# Side-chain swaps in a minibinder against the ACT domain protein TTE2621

The binder covered a surface of the clostridial UPF0735 ACT domain-containing protein TTE2621 formed by a helix, a neighbouring strand and the loops around them. It was a 69-residue minibinder that set its first helix against this patch and paired its first strand with the target's strand.

Target sequence: MGEDGKLYIVREEILSDSIKKTIKVKELLESGKAKTINEAVKQVGISRSAFYKYRDYVFPFSKFSKGKIITFSMVLEHMPGVLSSILDVVAKERGNVVTINQSIPSMGVASVTISIDTQYMEISIEDFIEELSKQPGVRKIEVLGE

Starting binder sequence: MKLTAEQFNAFLRKYYRYMEQELPDHLKFASFELAESGQLISDAEVDDNPEAIRKHEEIIARALAEALS

Folding the sequences together gives this model.
């Protein structure tokens, strides 16, 4: 009664043609470029039966990671308003903070690590990080992983 | 005590704003987590100064109360 099986991450180039096409069908439906499964499978060139065979077993990594926790670290100037401004941006972009850790400030800077649930964010992770990097007082920002 | 994700965001924003305004340079470290259950897990410490400790406790209580309202 446990699980249906383990999940793995693999690079696109080793996927079978049928699996690649299944992912493409999902992308067309999600973006609205195809309105029905019949339309999408026809556009991609895969049978309905092949699509349903793989549908619930494979997902685009960007969709999977978009609904996932990201963790990033920042080196912030230790000045009034810097960290609070970062948290305001997170809230504005609808990120849900899961953890925040602030180290002891040293030499006028502080290291802060934040984990965010990104499932409700409408901008890409790349655009979100770029927006944070432009905030006053952000000296460095690095994504640590999901 | 249990928080929603929105209430946790609000708590953090108020906590850090009040700390920056009222206790600048007194925070030694801070770690906050919202568990899947909604439980707030916190571990934060300020300078070993009775006034700073009292103010920090008041800030936490105030930020939390406002986040829950």
């Amino acid at each position: 009664m446990g699980e249906d099986g383990k999940l793995y991450i693999v690079r696109e180039e080793i996927l079978s043609d049928s699996i690649k096409k299944t992912i493409k069908v999902k992308e067309l439906l999600e973006s609205g470029k195809a309105k029905t499964i019949n339309e999408a499978v026809k556009q991609v060139g895969i049978s309905r039966s092949a699509f349903y065979k793989y549908r619930d077993y494979v997902f685009p990594f960007s969709k999977f990671s978009k609904g996932k926790i990201i963790t990033f670290s920042m080196v912030l100037e230790h000045m009034p308003g810097v960290l609070s401004s970062i948290l305001d941006v997170v809230a504005k972009e609808r990120g849900n903070v899961v953890t925040i850790n602030q180290s002891i400030p040293s030499m006028g800077v502080a290291s802060v690590t934040i984990s965010i649930d990104t499932q409700y964010m409408e901008i890409s992770i790349e655009d979100f990080i770029e927006e944070l990097s432009k905030q006053p007082g952000v000296r460095k920002i690095e994504v640590l992983g999901e | 005590m249990k928080l929603t994700a929105e209430q946790f965001n609000a708590f953090l924003r108020k906590y850090y704003r009040y700390m920056e305004q009222e206790l600048p340079d007194h925070l030694k470290f801070a770690s906050f987590e919202l568990a899947e259950s909604g439980q707030l897990i916190s571990d934060a410490e300020v300078d070993d100064n009775p006034e700073a400790i009292r103010k920090h406790e008041e800030i936490i209580a105030r930020a939390l109360a406002e986040a829950l309202s």

All structures and binding outcomes were computed predictions, with no affinity measurements behind them. Each trial applied one or more swaps to the template, meaning the best design up to that point, and was compared with it.

## Trial 1: Y16F and K28E

As a variant of the template, Y16F with K28E was predicted to bind about equally well. In the binder's first helix, Phe16 kept the packing of Tyr16 against target Leu83, Leu87 and Ile100 but lacked the hydroxyl that had bonded to target Gln102. On the binder's strand, Glu28 retained the backbone hydrogen bond to target Ile104 and added packing there. Neither swap was kept.

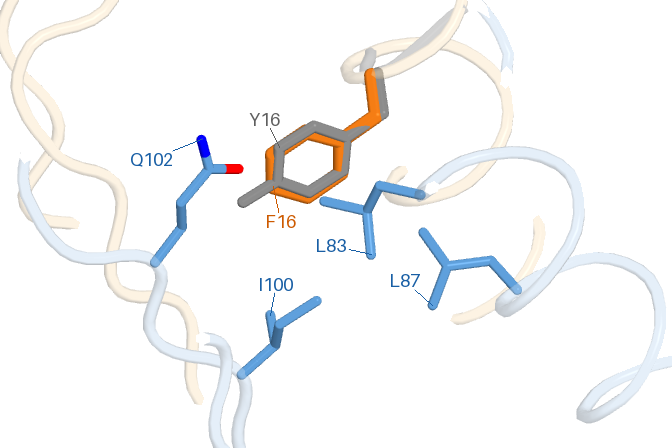
Y16F near target Leu83, Leu87, Ile100 and Gln102, with the old binder laid onto the new pose, the old side chain gray, the new one orange and target residues blue. Each close-up shows one of several predicted models, with close polar atoms joined by dashes; the text goes by what most predictions agree on, which may be fewer bonds.

## Trial 2: Y16M and A30L

The Y16M and A30L variant showed essentially unchanged predicted binding. Met16 still touched target Leu83 and Leu87 but no longer Ile100 or Gln102, and binder Asp25 lost its hydrogen bond to target His78. Leu30 kept the backbone pairing with target Gln102 and also packed against it, which may have offset those losses. The template was unchanged.

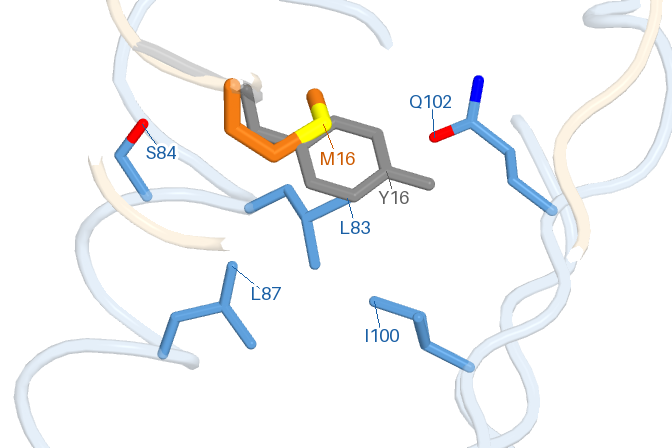
Y16M with target Leu83, Leu87, Ile100 and Gln102.

## Trial 3: F8W and E20K

With F8W and E20K, the binder was predicted to fall far short of the template, and no reliable binding arrangement emerged. Binder Phe8 had rested on target Val97 and Val98, while Glu20 had hydrogen-bonded to target Ser84 and the Gly81 backbone. Tryptophan may have been too bulky, and lysine cannot accept hydrogen bonds as a carboxylate does, but the two effects were not separated.

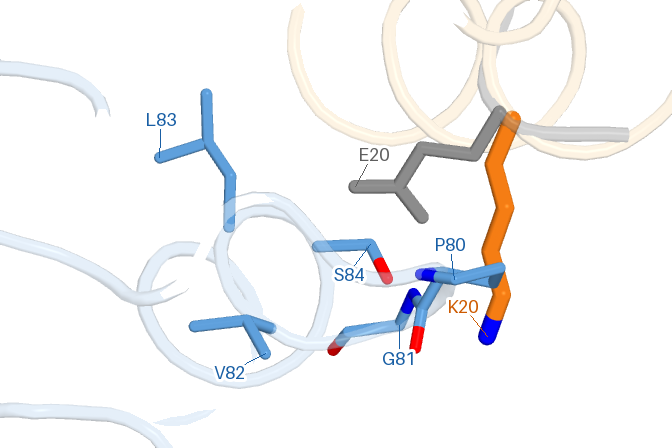
E20K laid onto the earlier design's pose, beside target residues Pro80 to Ser84.

## Trial 4: A5L

For A5L, the prediction was enhanced binding. Near the start of the binder's first helix, Leu5 packed against target Asn96 as alanine had, presumably covering more of it. Binder Asn9 gained packing on target Asn96 and Val97 while losing its bond to the Gly95 backbone. Binder Arg13 lost its contact with target Leu87 and its salt bridge to Asp88, yet the net effect was favorable. This variant became the template.

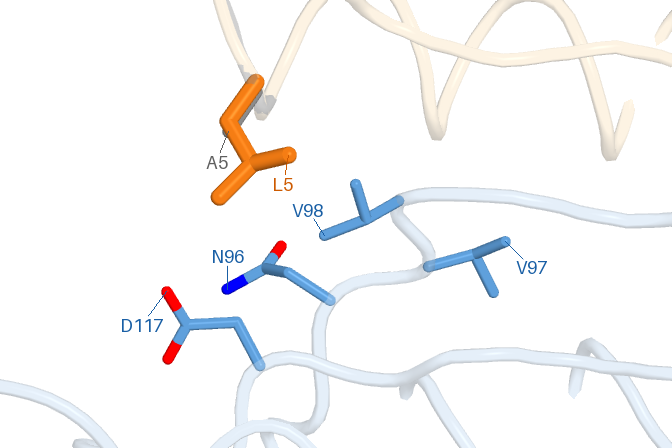
A5L with target Asn96, Val97 and Val98, the old binder laid onto the new pose.

## Trial 5: R13L and Y16M

The template carrying R13L and Y16M was predicted to be a far weaker binder, and it could not be placed reliably on the target. Arg13 had packed on target Ala91, and Tyr16 on target Leu83, Leu87 and Ile100. Met16 had been tolerated in trial 2, which cast suspicion on Leu13, an uncharged side chain near the acidic target Asp88. The background differed, however, and the combination may have been responsible.

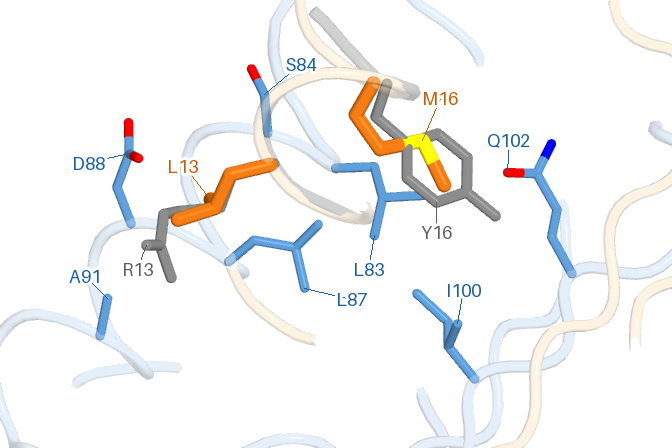
R13L and Y16M with target Leu83, Leu87, Asp88, Ala91 and Ile100.

## Trial 6: K28Y

The K28Y variant showed greatly improved predicted binding. Lys28 had made a backbone hydrogen bond to target Ile104. Tyr28 instead engaged target Gln102 through packing and hydrogen bonds, one involving the backbone. Binder Leu27 now lay against target Ile104 and Pro105, and binder Glu20 against target Pro80. The aromatic side chain appeared to seat this end of the strand and its preceding loop more closely. K28Y was carried forward.

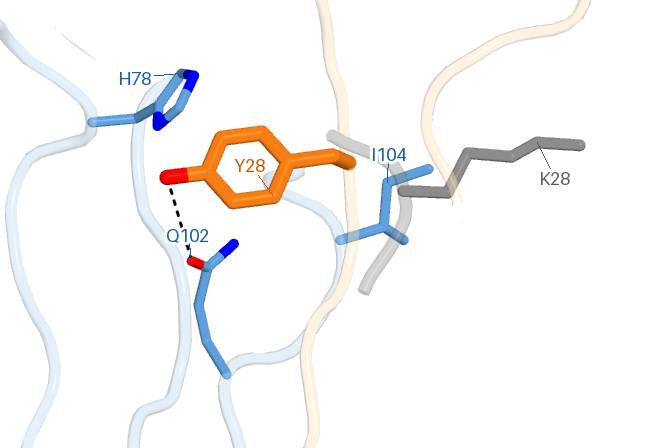
K28Y with target His78, Gln102 and Ile104.

## Trial 7: F32V and E36Q

When F32V and E36Q were assessed together, the modelled binder greatly underperformed the template. Val32 preserved the strand's backbone pairing and packing with target Ile100. Gln36, in a binder loop, gave up the contacts of Glu36 with target Glu30, which included a backbone hydrogen bond and a close approach of like charges. Further away, binder Leu27 left target Ile104 and Pro105, and Tyr28 lost its backbone bond to target Gln102. The smaller valine may have supported the strand less well, although neither swap was tested alone.

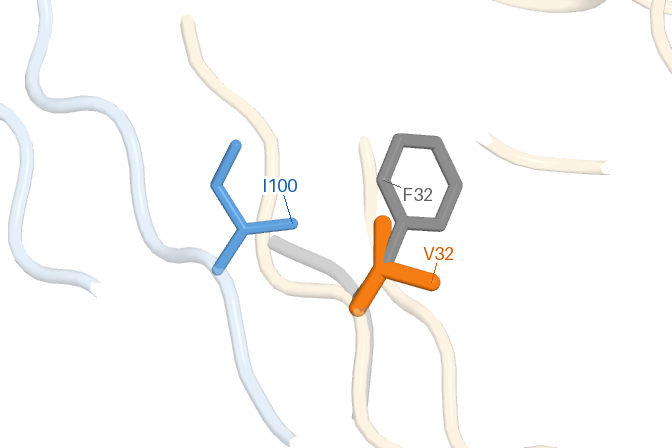
F32V beside target Ile100.

## Trial 8: L12V

For L12V, the computed result was stronger binding. In the binder's first helix, Leu12 had contacted target Val97 and Ile100, whereas Val12 contacted Leu87 and Ile100. Binder Arg13 also recovered its salt bridge to target Asp88. The shorter hydrophobic side chain may have let the two helices settle together more favorably. The variant replaced the template.

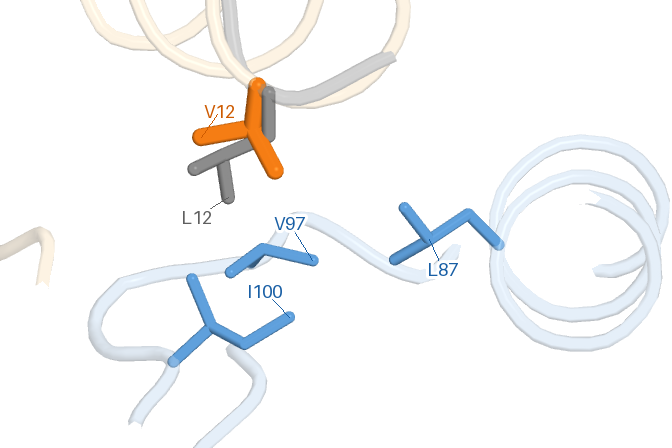
L12V with target Leu87, Val97 and Ile100.

## Trial 9: P24I

As a variant of the template, P24I was predicted to be a much weaker binder, with no dependable model of the complex. Binder Pro24 had only grazed target Pro80, so direct contact did not explain the result. Proline restricts the backbone, and it may have shaped the loop leading from the binder's helix to its strand.

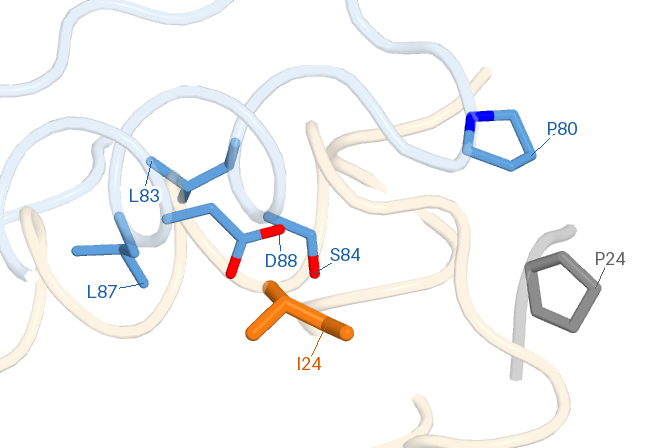
P24I laid onto the earlier design's pose, with target Pro80, Leu83 and Ser84.

## Trial 10: N9Q and A30M

The N9Q and A30M variant showed sharply reduced predicted binding, and its position on the target was unresolved. Asn9 had packed on target Asn96 and Val97 and bonded to the Val97 backbone, while Ala30 had paired with target Gln102. Glutamine's extra carbon may have displaced the amide from its partner. Leucine had been tolerated at binder position 30 in trial 2, but that did not rule out harm from methionine.

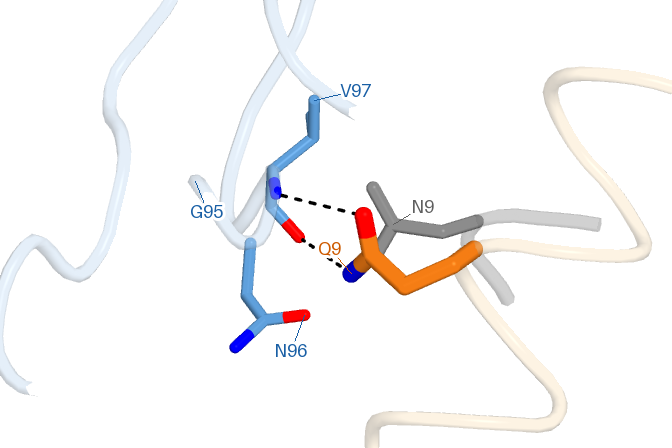
N9Q with target Gly95, Asn96 and Val97.

## Trial 11: D43E

With D43E, the binder was predicted to perform far below the template. Neither side chain at this position, in the binder's second strand, made lasting contact with the target. Nevertheless, binder Leu27 lost its packing on target Ile104 and Pro105, and Tyr28 its backbone bond to target Gln102. Local contacts offered no explanation for this indirect effect.

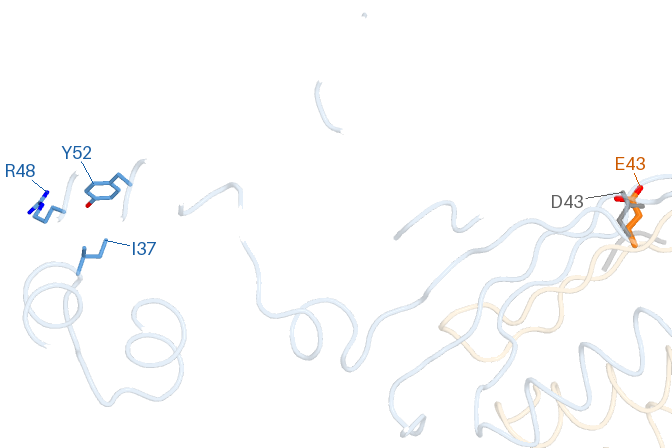
D43E with target Ile37, Arg48 and Tyr52.

## Trial 12: F29Y

For F29Y, the prediction was a large loss of binding. Phe29, on the binder's first strand, had packed against target Ser103 and Ile104, whereas Tyr29 only brushed these residues and Gln102. The neighbouring Leu27 packing and Tyr28 backbone bond disappeared, as in trial 11. The added hydroxyl may have been too large or too polar for this position.

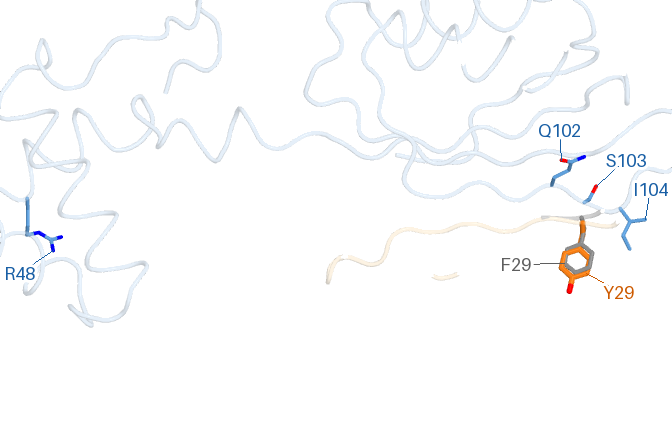
F29Y with target Arg48, Gln102, Ser103 and Ile104.

## Trial 13: F8R

The template bearing F8R was predicted to be a far weaker binder and gave no trustworthy bound structure. The swap put a charged, flexible side chain where Phe8 had covered target Val97 and Val98, probably a poor match for these nonpolar residues. Together with trial 3, this suggested that both the size and the hydrophobicity of phenylalanine suited the site.

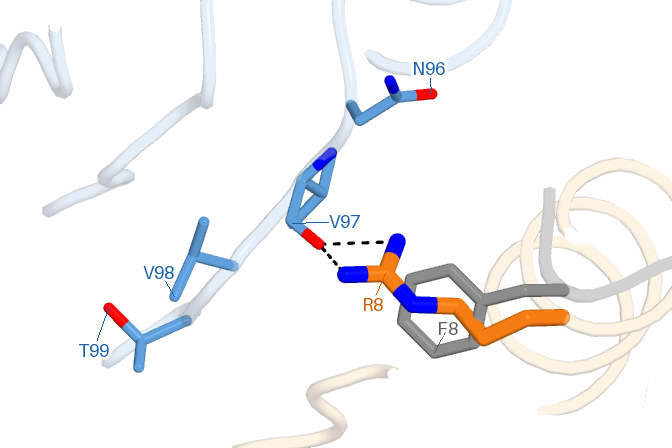
F8R beside target residues Asn96 to Thr99.

## Trial 14: L5G

The L5G variant showed reduced predicted binding. Leu5 had packed on target Asn96, and glycine, which has no side chain, held no stable contact. Glycine also tends to destabilize helices. The result agreed with trial 4 in favoring a larger side chain here, and Leu5 was retained.

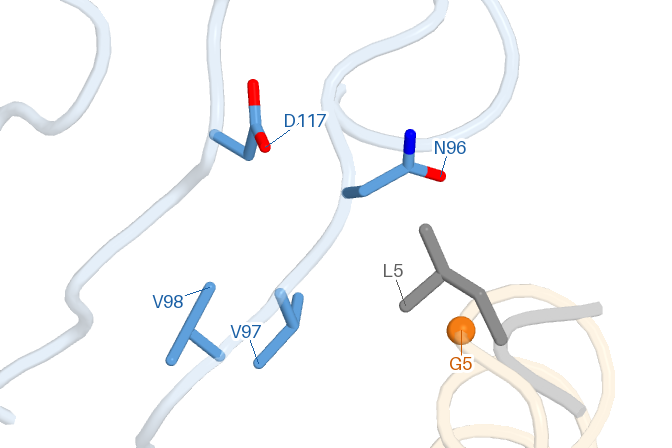
L5G with target Asn96, Val97 and Val98.

## Trial 15: R13K

When R13K was assessed, the modelled binder performed about like the template. Arg13 had formed a salt bridge with target Asp88 and packed on Ala91, while Lys13 made only marginal contact with target Leu87, Asp88 and Ala91. The salt bridge therefore seemed dispensable, although the retained positive charge may still have helped. Arg13 stayed in the template.

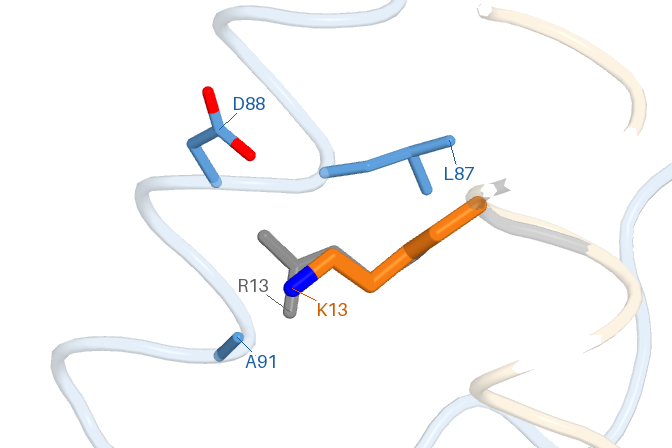
R13K with target Leu87, Asp88 and Ala91, the old binder laid onto the new pose.

## Trial 16: L27K and Y28K

For L27K with Y28K, the computed result was much weaker binding. Lys27 still reached target Ile104 but not Pro105. Lys28 packed on target Gln102 without the hydrogen bonds that tyrosine had made, and binder Phe29 lost contact with target Ser103. Reversing the swap from trial 6 plausibly accounted for part of the loss, but its share could not be separated from that of Lys27.

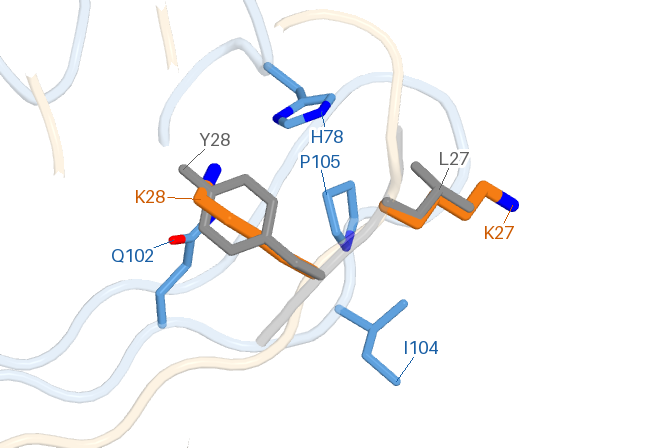
L27K and Y28K with target His78, Gln102, Ile104 and Pro105.

## Trial 17: Y16F and A35P

As a variant of the template, Y16F with A35P was predicted to be a stronger binder. Phe16 kept the packing on target Leu83, Leu87 and Ile100 at no cost in hydrogen bonding, because Tyr16 in this template no longer bonded to target Gln102. Binder Glu20 gained a hydrogen bond to the target Leu83 backbone. Like alanine before it, Pro35 had no persistent target contact, though it may have stiffened the loop after the binder's first strand. Neither swap could be credited alone, and both were carried forward.

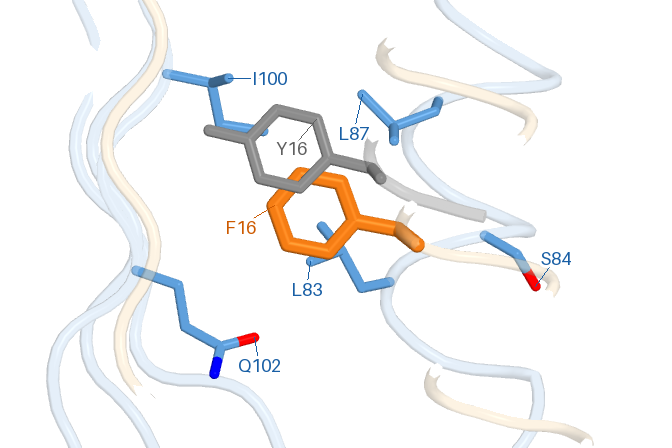
Y16F with target Leu83, Leu87, Ile100 and Gln102.

## Trial 18: L5A and L27E

The L5A and L27E variant showed reduced predicted binding. Ala5 did not maintain the contact of Leu5 with target Asn96, and Glu27 only skimmed target Ile104 and Pro105, where Leu27 had packed. Each swap removed nonpolar surface from one end of the interface, so either could have contributed. Both leucines were kept.

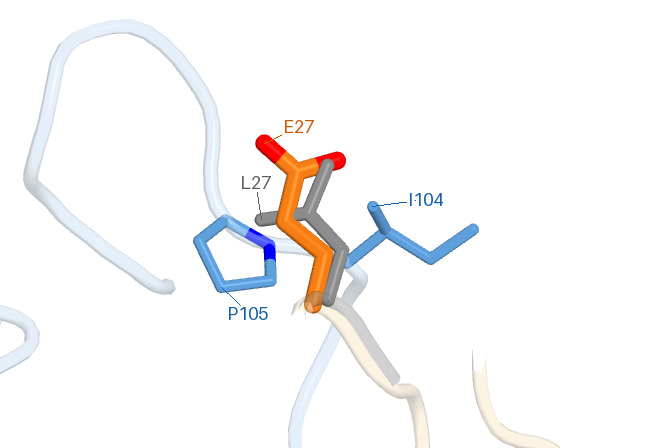
L27E with target Ile104 and Pro105.

## Trial 19: F32Q and E33Q

With F32Q and E33Q, the binder was predicted to underperform the template by a wide margin. Gln32 retained backbone pairing and packing with target Ile100, and Gln33 packed on target Thr99, which Glu33 had hardly reached. However, binder Tyr28 traded its hydrogen bonds with target Gln102 for a backbone bond to Ile104, and Leu27 lost target Pro105. As in trial 7, replacing Phe32 coincided with disruption further along the strand, but a second swap again left the cause uncertain.

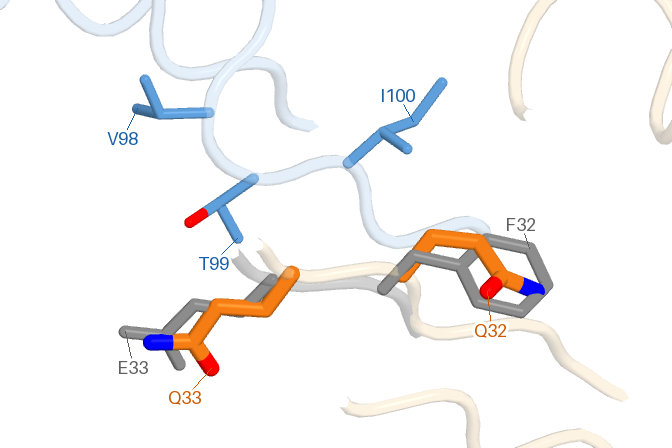
F32Q and E33Q with target Val98, Thr99 and Ile100.

## The final design and the target's preferences

The best design came from trial 17 and combined A5L, L12V, Y16F, K28Y and A35P. It was predicted to bind far better than the starting design, and its interface was modelled with confidence.

Final binder sequence: MKLTLEQFNAFVRKYFRYMEQELPDHLYFASFELPESGQLISDAEVDDNPEAIRKHEEIIARALAEALS

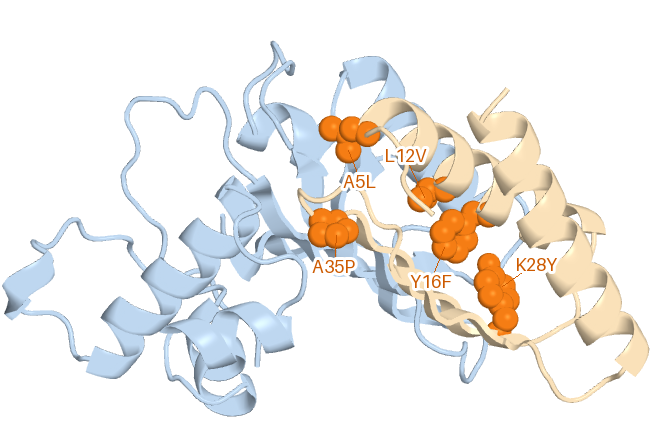
The final complex, with the target pale blue, the binder pale orange and side chains that differ from the start shown as orange spheres.

On the binder's helix, the predictions favored a well-fitted hydrophobic face: Leu5 on target Asn96, Phe8 on target Val97 and Val98, and the compact Val12 with Phe16 over the patch formed by target Leu83, Leu87 and Ile100. Polar residues bordered this face. Binder Asn9 bonded to the target Val97 backbone, Glu20 bonded to the start of the target helix around Gly81 to Ser84, and Arg13 and Arg17 paired with target Asp88. Lysine was an acceptable substitute at position 13.

Along the binder's strand, the predictions favored backbone pairing of Ala30, Phe32 and Leu34 with target Gln102, Ile100 and Val98, respectively. The largest gain came from Tyr28, which offered target Gln102 both packing and hydrogen bonds. It was flanked by Leu27 on target Ile104 and Pro105 and by Phe29 on target Ser103 and Ile104, and contacts in this region were repeatedly lost in variants with much weaker predicted binding.

The predictions argued against a charge at binder position 8, glycine at 5 and an added hydroxyl at 29. Evidence from paired swaps also discouraged charged residues at 27 and replacement of Asn9, Glu20 or Phe32, though less conclusively. Finally, they favored keeping binder Pro24 and Asp43, where swaps were costly despite little or no direct contact with the target.